Interviewer: The binder covers a patch of strand and loop on 6-carboxy-5,6,7,8-tetrahydropterin synthase from Bacillota. It is a helical minibinder of 94 residues. Here are the two chains.

Target sequence: MSKDGYRLTVKISFSAAHFLREYAGKCSNLHGHTWIAECSVEGSKLNSLGMLIDFHDLEDLVKEVTDEFDHSLINDHPSFSEEGLNPTAENLAWYIYHELEKKVDRSIYDIMVKEITLWESQDAYATYKRKE
Starting binder sequence: NQIVKTPEDRAELKRHMKRLREIEEGILQKARDKGASQGELDDVKNNFVLVIVMLKFQQDLTRTRQVIAELEKILGDPNAGAKASAYQRKLLAQ

In silico complex, binder last:
């Protein structure tokens, strides 16, 4: 039997600069974007108020992660430094997914992080989700 | 020019970065009140990010104070959004 479930999605914007290392294209130069992180969670058990999680609580958890980058050079972040990941939209979506997953305490919230879609611009995004 | 060297200099630079974020929000609010598009708002945000990154790299308090003074003047202008963008593009082109 399939189970009924709910999916909640929040969008958090942040503005950050980056450059891509070892890339000869236009994005190899320092430039800024207003990024939008679309973070989706799923669950089936509502609390006494009829919510999986308060949207404000979910937004706050996502902002804790994105505030690491907001109004900064992403390449200065330890995970995206010269010894770390190249700050592509794909790698940022991966990072946000895993950091959000660490913050979601399943003993408090009966939800699972399902995907991160990170918009680099109005026309371009990357989505990270676990295989399954 | 006064270059950041002391803990007091670092504290001053940090206060200036906070002030730049406040000016940005003021300019964004003026632009929103005039019906600015999302693209126009994003341009303001992106220019402020680049200016903040530049000033943090330079560690020059004298220059940082001068940039803030000019942006404070621009914040008071009815066309703050367009004037900020023009000033910041000129600043970043140097």
């Amino acid at each position: 039997m399939s189970k009924d479930g709910y999916r909640l999605t929040v969008k958090i914007s942040f503005s950050a600069a980056h450059f891509l290392r070892e890339y000869a294209g236009k994005c190899s130069n320092l430039h800024g974007h207003t990024w939008i992180a679309e973070c989706s969670v799923e669950g089936s058990k509502l609390n006494s108020l009829g919510m999986l999680i308060d949207f404000h609580d979910l937004e706050d958890l996502v902002k804790e992660v994105t505030d690491e980058f907001d109004h900064s050079l992403i390449n200065d972040h330890p995970s995206f430094s010269e010894e770390g990941l190249n700050p592509t939209a794909e790698n940022l979506a991966w990072y946000i997914y895993h950091e959000l997953e660490k913050k979601v305490d399943r003993s408090i919230y009966d939800i699972m992080v399902k995907e991160i879609t990170l918009w680099e611009s109005q026309d371009a995004y990357a989505t990270y989700k676990r295989k399954e | 020019n006064q270059i950041v060297k002391t803990p007091e200099d670092r504290a001053e630079l940090k206060r200036h970065m906070k002030r730049l974020r406040e000016i940005e929000e003021g300019i964004l609010q003026k632009a929103r009140d005039k019906g600015a598009s999302q693209g126009e708002l994003d341009d303001v945000k992106n220019n402020f990010v680049l200016v903040i990154v530049m000033l943090k790299f330079q560690q020059d308090l004298t220059r940082t104070r001068q940039v803030i003074a000019e942006l404070e003047k621009i914040l008071g202008d009815p066309n703050a959004g367009a004037k900020a963008s023009a000033y910041q593009r000129k600043l970043l082109a140097q």

What does that surface offer, and how does the starting binder use it?

Designer: The target's strands contribute S15, A16 and A17, then H31, G32, H33 and T34. Around them lie loop residues L30, D70, H71, S72, L73 and Q122. So the patch mixes small residues, histidines, a few polar groups, two leucines and one acid, D70. Everything said here about structure and binding is computed; none of it has been measured in a laboratory.

Most of the binder's contacts come from helix 2. There, D42 rests against target T34, and N46 hydrogen-bonds to T34, through both its side chain and its backbone, while touching G32 and H33. V49 sits over S15, A16, A17 and H71, L50 meets L30, and V53 reaches S72 and L73. From helix 1, R21 forms a salt bridge with D70 and lies against H71, which also takes a hydrogen bond from E24's side of the interface.

Interviewer: Start with D42→N + G81→A. One is on helix 2, the other on helix 4. What happens?

Designer: Predicted binding is stronger, so this candidate becomes the parent. Binder residue 42 touches target T34 both before and after. The mutation removes a negative charge and keeps a similar size, which may suit a neutral threonine better. Residue 81 has no steady contact with the target in either form. Since the two mutations come together, the gain can't be assigned to either one.

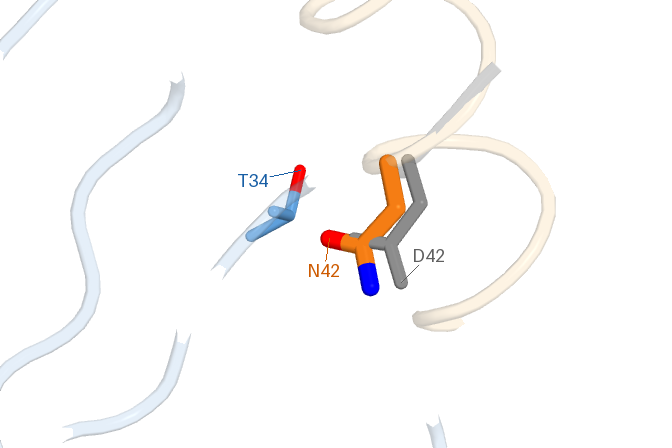
Close-up of D42→N beside target residue T34, with the old side chain in gray, the new one in orange and the target in blue. Throughout, dashed lines are the polar contacts of just the one model drawn; the text follows the consensus of the predictions, so the two can differ.

Interviewer: Next is L50→E, also on helix 2. It swaps a greasy side chain for a charged one. How does it fare?

Designer: It is predicted to be harmless: binding comes out about the same, and the parent keeps L50. In the parent, L50 touches target residues L30 and G32. E50 gives up L30, touches H31 and G32, and hydrogen-bonds to the backbone of G32. Nearby, the binder's V49 loses its contact with A17. A new polar contact may roughly pay for the lost greasy ones.

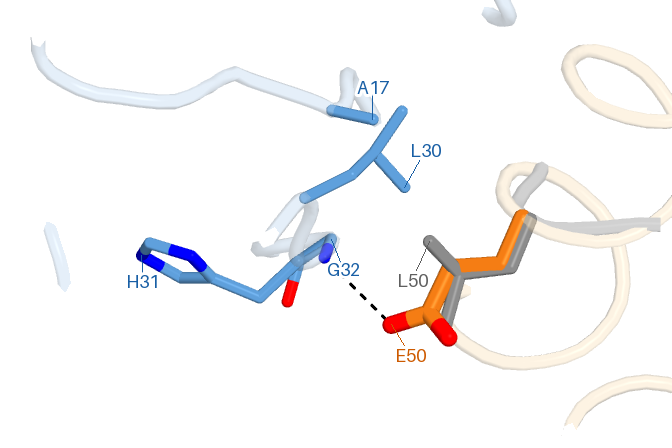
Close-up of L50→E with target residues A17, L30, H31 and G32.

Interviewer: And N46→E + V49→A, two neighbors at the middle of helix 2?

Designer: The modelled interaction gets much weaker, and the parent stays as it is. E46 keeps the hydrogen bonds to target T34 and the contacts with G32 and H33, and it adds contact with T34. N42 even gains a hydrogen bond to T34 from its own backbone. A49, however, touches only S15 and H71, where V49 also covers A16 and A17. The smaller side chain probably leaves part of the patch less well filled, though the added charge at 46 could matter too. The pair doesn't separate them.

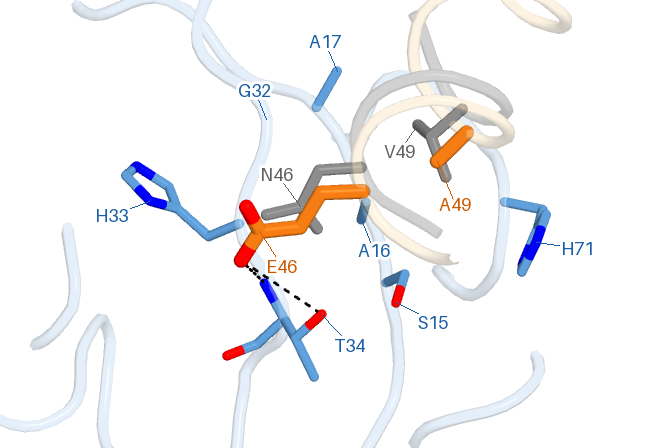
Close-up of N46→E and V49→A with target residues S15, A16, A17, G32, H33, T34 and H71.

Interviewer: K45→R + L50→E brings back the glutamate at 50, now with an arginine at 45. What is the result?

Designer: This one is predicted to improve binding, and it becomes the new parent, carrying R45 and E50. Residue 45 makes only fleeting contact with target S15 and T34, as lysine or as arginine. E50 again trades L30 for H31 and hydrogen-bonds to the backbone of G32, while V49 loses S15 and A17. L50→E alone is about neutral, so the arginine, or its combination with E50, seems to matter. The contacts don't show how.

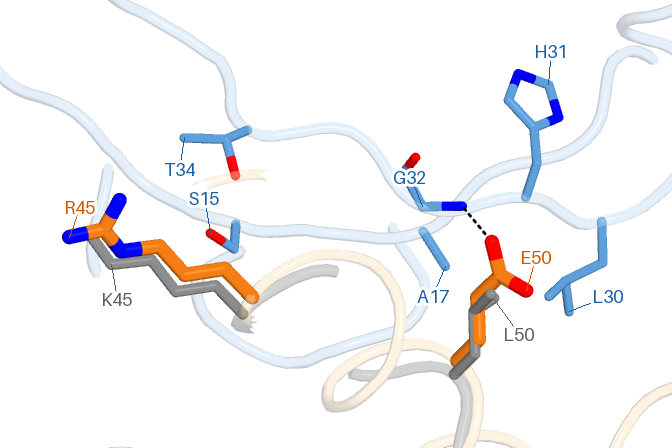
Close-up of K45→R and L50→E with target residues S15, A17, L30, H31, G32 and T34.

Interviewer: Now R45→E + E50→L. That moves the negative charge from 50 to 45. Does the model accept it?

Designer: Predicted binding is weaker, and the parent is kept. E45 gains a hydrogen bond to target S15, and V49 touches S15 again. L50 returns to L30 but loses H31, G32 and the hydrogen bond to the G32 backbone. N46 also lets go of G32 and of its hydrogen bond to the T34 backbone. The likeliest reading is that one new polar contact doesn't repay several lost ones, but the two mutations can't be judged apart.

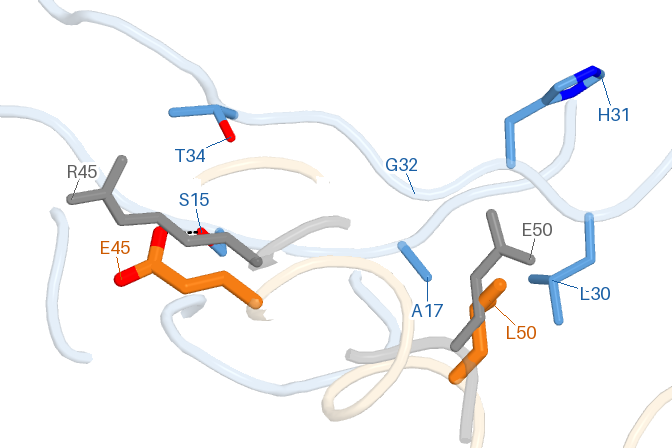
Close-up of R45→E and E50→L with target residues S15, A17, L30, H31, G32 and T34.

Interviewer: On helix 1, R21→M removes a charge. It comes with Q59→G in a loop. What does the pair do?

Designer: Nothing much: the modelled interaction is about as strong as the parent's, so the parent is unchanged. M21 loses the salt bridge to target D70 but still lies against H71. Residue 59 has no steady target contact either way. Elsewhere, R45 now touches T34, V49 touches S15, and the side chain of K56 hydrogen-bonds to the backbone of H71. Those gains may offset the missing salt bridge.

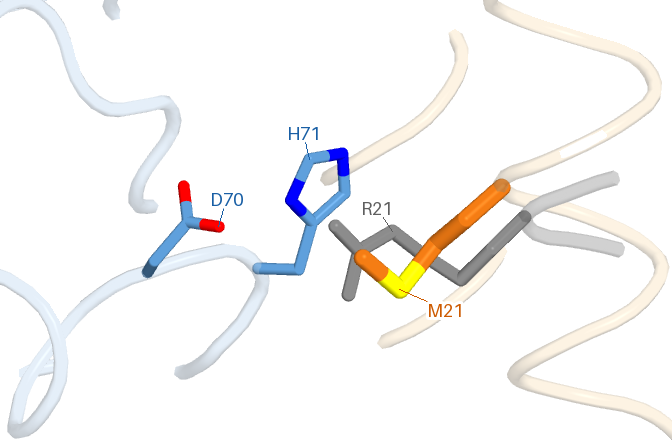
Close-up of R21→M with target residues D70 and H71.

Interviewer: What about R21→S + V53→S, which puts a small polar residue at both positions?

Designer: The pair is predicted to impair binding badly, and the parent stands. In the parent, R21 pairs with target D70 and touches H71, while V53 touches S72 and L73. For this candidate the model doesn't settle on a reliable complex, so there are no new contacts to read. Serine is too small and polar to replace valine's greasy contact with L73, which may be part of the trouble. The share of each mutation stays unknown.

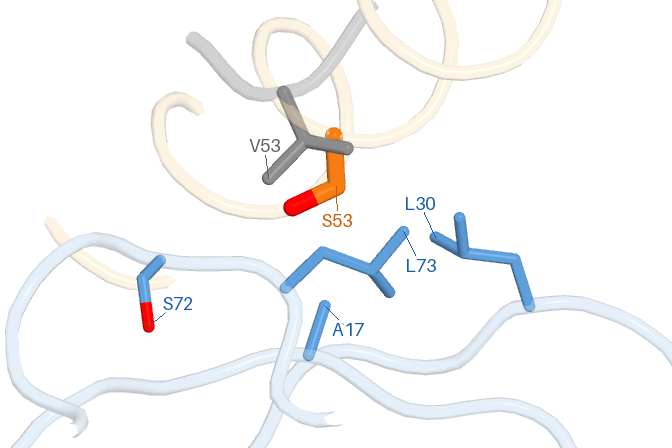
Close-up of V53→S with target residues A17, L30, S72 and L73.

Interviewer: Then G39→A + N46→Y, both on helix 2. The second puts a large aromatic ring where the asparagine was.

Designer: Predicted binding is far weaker, so the parent carries on. In the parent, N46 hydrogen-bonds to target T34 and touches G32 and H33, while G39 makes only slight contact with Q122. With both mutations, the predicted complex is too uncertain to interpret. Tyrosine is much bulkier than asparagine and may not fit in so close a spot, but G39→A isn't tested separately.

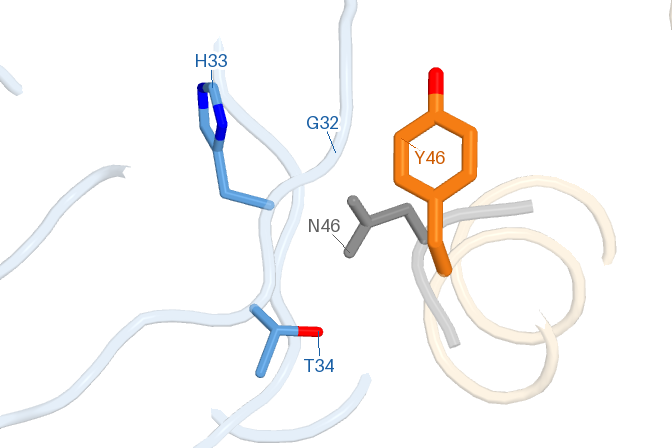
Close-up of N46→Y with target residues G32, H33 and T34.

Interviewer: R45→Q is a single mutation at a position you describe as making only fleeting contact. Does it register?

Designer: It is predicted to be very harmful, and the parent keeps R45. Q45 makes the same slight contact with target S15 and T34, and V49 even gains S15. The contacts therefore don't explain the size of the drop. What clearly changes is the loss of a positive charge, and that may be what counts.

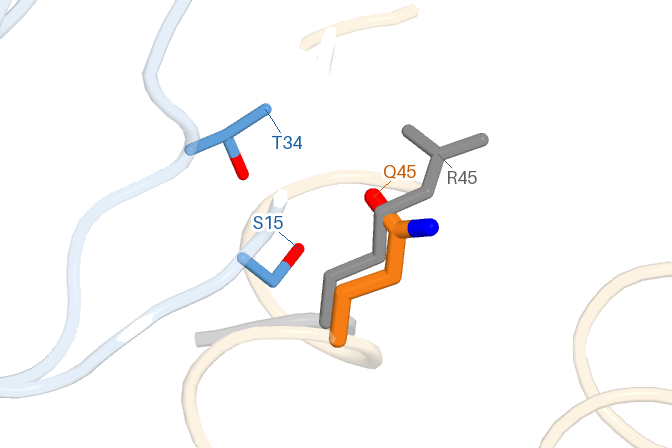
Close-up of R45→Q with target residues S15 and T34.

Interviewer: E50→K reverses the charge at 50. What do the predictions say?

Designer: The modelled interaction gets much weaker, and E50 stays in the parent. E50 touches target H31 and G32 and hydrogen-bonds to the G32 backbone. With lysine there, no dependable pose emerges, so any replacement contacts are unknown. The reversed charge is the plainest suspect.

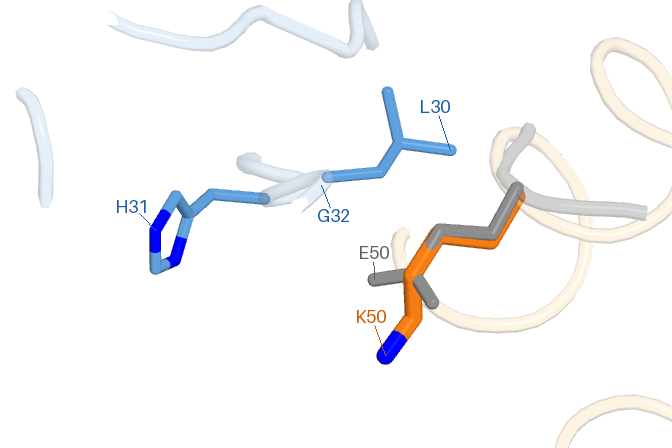
Close-up of E50→K with target residues L30, H31 and G32.

Interviewer: Back on helix 1, R21→Q + E24→Q makes both residues neutral. How does that candidate compare?

Designer: Its predicted binding is far weaker than the parent's, which remains in place. Q21 loses the salt bridge to target D70 but keeps H71. Q24 keeps its hydrogen bond to H71 but no longer lies against it. V49 gains S15 and G32. R21→M also drops the salt bridge, at no predicted cost, so that loss alone is a poor explanation. Losing the charge on E24 may contribute, but the pair leaves this open.

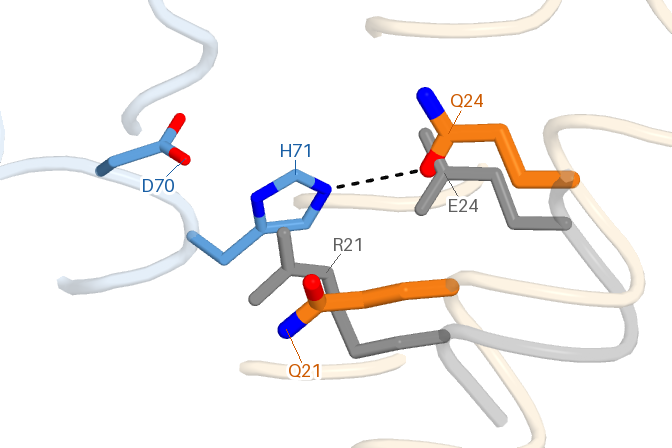
Close-up of R21→Q and E24→Q with target residues D70 and H71.

Interviewer: At 50 again, E50→F brings in a large greasy ring. Is it accepted?

Designer: No, it is predicted to be strongly harmful, and the parent keeps its glutamate. Phenylalanine can't make the side-chain hydrogen bond that E50 gives to the backbone of target G32. The model finds no trustworthy arrangement for this candidate. Because leucine at 50 does about as well as glutamate in the earlier parent, the ring's size may be more of a problem than its greasiness.

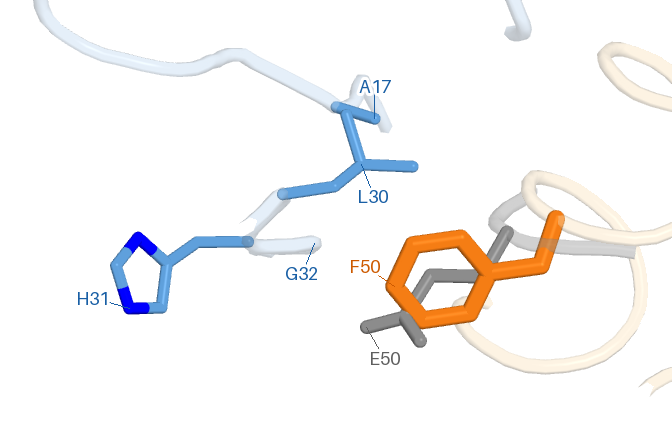
Close-up of E50→F with target residues A17, L30, H31 and G32.

Interviewer: R21→E puts a negative charge where the arginine faces D70. What comes of that?

Designer: It is predicted to be helpful, and this candidate becomes the parent. On charge alone that is surprising, since E21 sits close to target D70, which is also negative. E21 still touches H71. E24 loses its packing against H71 but keeps the hydrogen bond. V49 gains S15 and G32, and the side chain of K56 gains a hydrogen bond to the H71 backbone. These gains may outweigh the repulsion, though the contacts don't settle it.

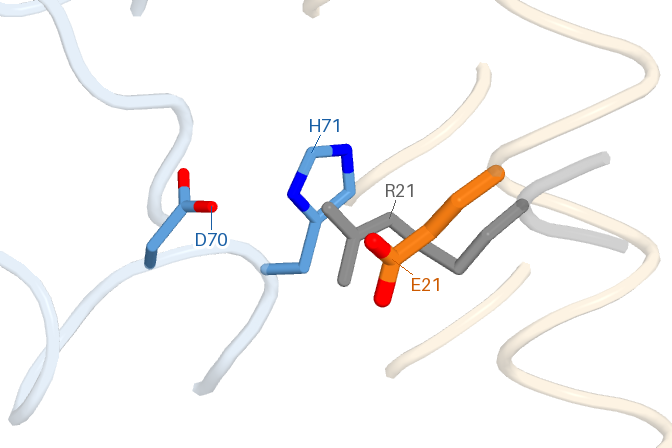
Close-up of R21→E with target residues D70 and H71.

Interviewer: N42→S + V53→L shortens one side chain on helix 2 and lengthens another. Where does it land?

Designer: Well below the parent: predicted binding is much weaker, and neither mutation is kept. In the parent, N42 touches target T34, and V53 touches S72 and L73. The model no longer gives a pose firm enough to show what replaces them. Leucine is as greasy as valine but larger, so fit at 53 may matter, with N42→S an equally possible cause.

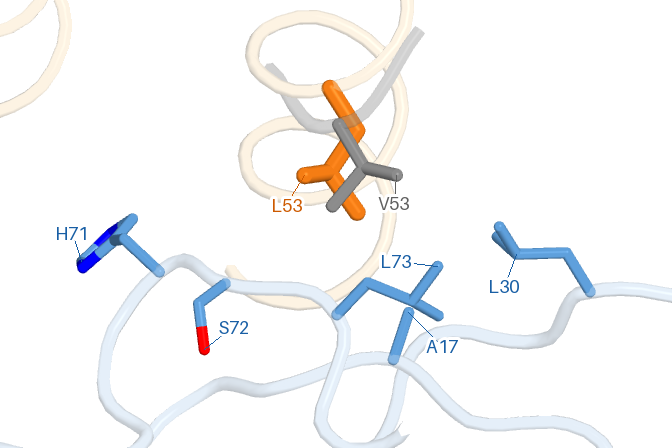
Close-up of V53→L with target residues A17, L30, H71, S72 and L73.

Interviewer: And E50→L + K56→V, which swaps two charged residues for greasy ones?

Designer: The pair is predicted to impair binding severely, so the parent holds. There, E50 touches target L30, H31 and G32 and hydrogen-bonds to the G32 backbone, while K56 hydrogen-bonds to the backbone of H71. Neither leucine nor valine can form such side-chain hydrogen bonds, which plausibly hurts. The new complex isn't predicted with confidence, and the mutations aren't separated.

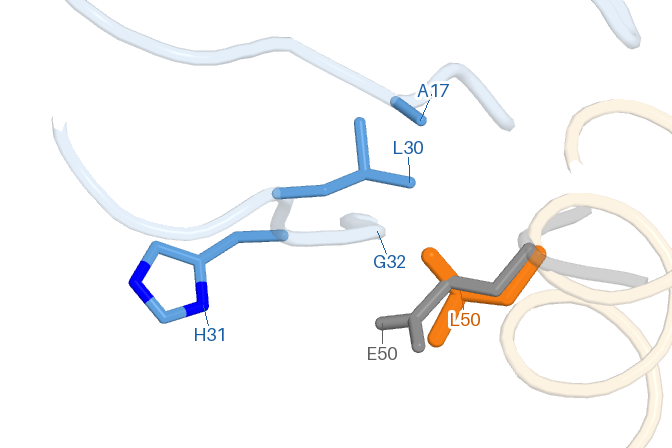
Close-up of E50→L with target residues A17, L30, H31 and G32.

Interviewer: Q38→E + K90→E adds negative charge on helix 2 and helix 4. What changes?

Designer: Very little: the pair is predicted to be harmless, about level with the parent, which is retained. E38 makes firmer contact with target Q122 than Q38 does, and residue 90 has no steady target contact in either form. The extra contact at the edge seems to add little.

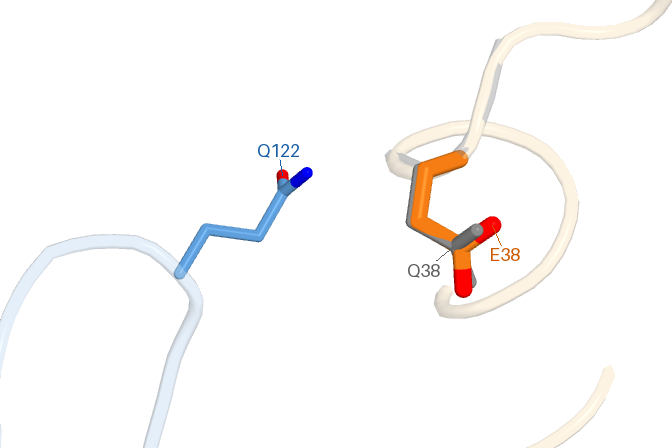
Close-up of Q38→E with target residue Q122.

Interviewer: Which design stands as the best overall?

Designer: It is the parent that R21→E produces. Relative to the start it carries R21→E, D42→N, K45→R, L50→E and G81→A, and its predicted binding is far stronger than the starting design's.

Final binder sequence: NQIVKTPEDRAELKRHMKRLEEIEEGILQKARDKGASQGELNDVRNNFVEVIVMLKFQQDLTRTRQVIAELEKILGDPNAAAKASAYQRKLLAQ

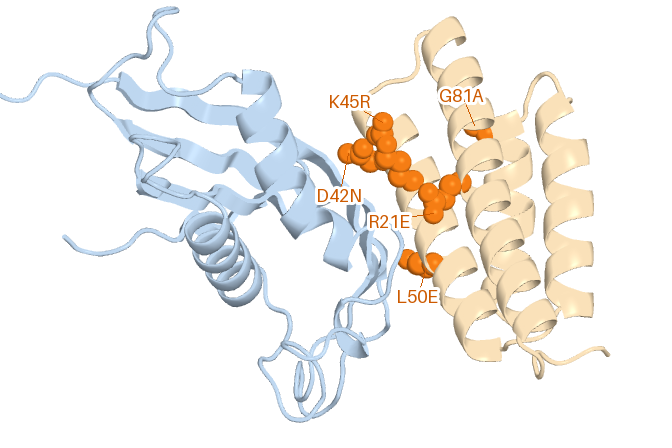
The whole final complex, with the target in pale blue, the binder in pale orange and the side chains that differ from the start as orange spheres.

Interviewer: So what does this target want from a binder?

Designer: The predictions favor a helix whose middle fits closely over the strands. At 46, they favor asparagine, which hydrogen-bonds to target T34; glutamate and tyrosine both appear in much weaker pairs. At 49 and 53, valine is the safe choice, over the small strand residues and H71 in one case and S72 and L73 in the other. Every change there falls in a poor pair, so the evidence is suggestive.

At 50, glutamate suits the G32 backbone. Leucine is tolerated in one background but sits in weaker pairs later, and lysine and phenylalanine are best avoided. Arginine at 45 is worth keeping, even though its contacts don't say why. At 42, a neutral asparagine against T34 looks favorable, with the doubt that it arrives alongside G81→A.

On helix 1, position 21 is flexible: glutamate is favored, and methionine is tolerated alongside Q59→G. Serine and glutamine there appear only in poor pairs. Keeping E24 near H71 is prudent, as is keeping K56, which can hydrogen-bond to the H71 backbone, though neither is tested alone. Position 38, out by Q122, appears to matter little.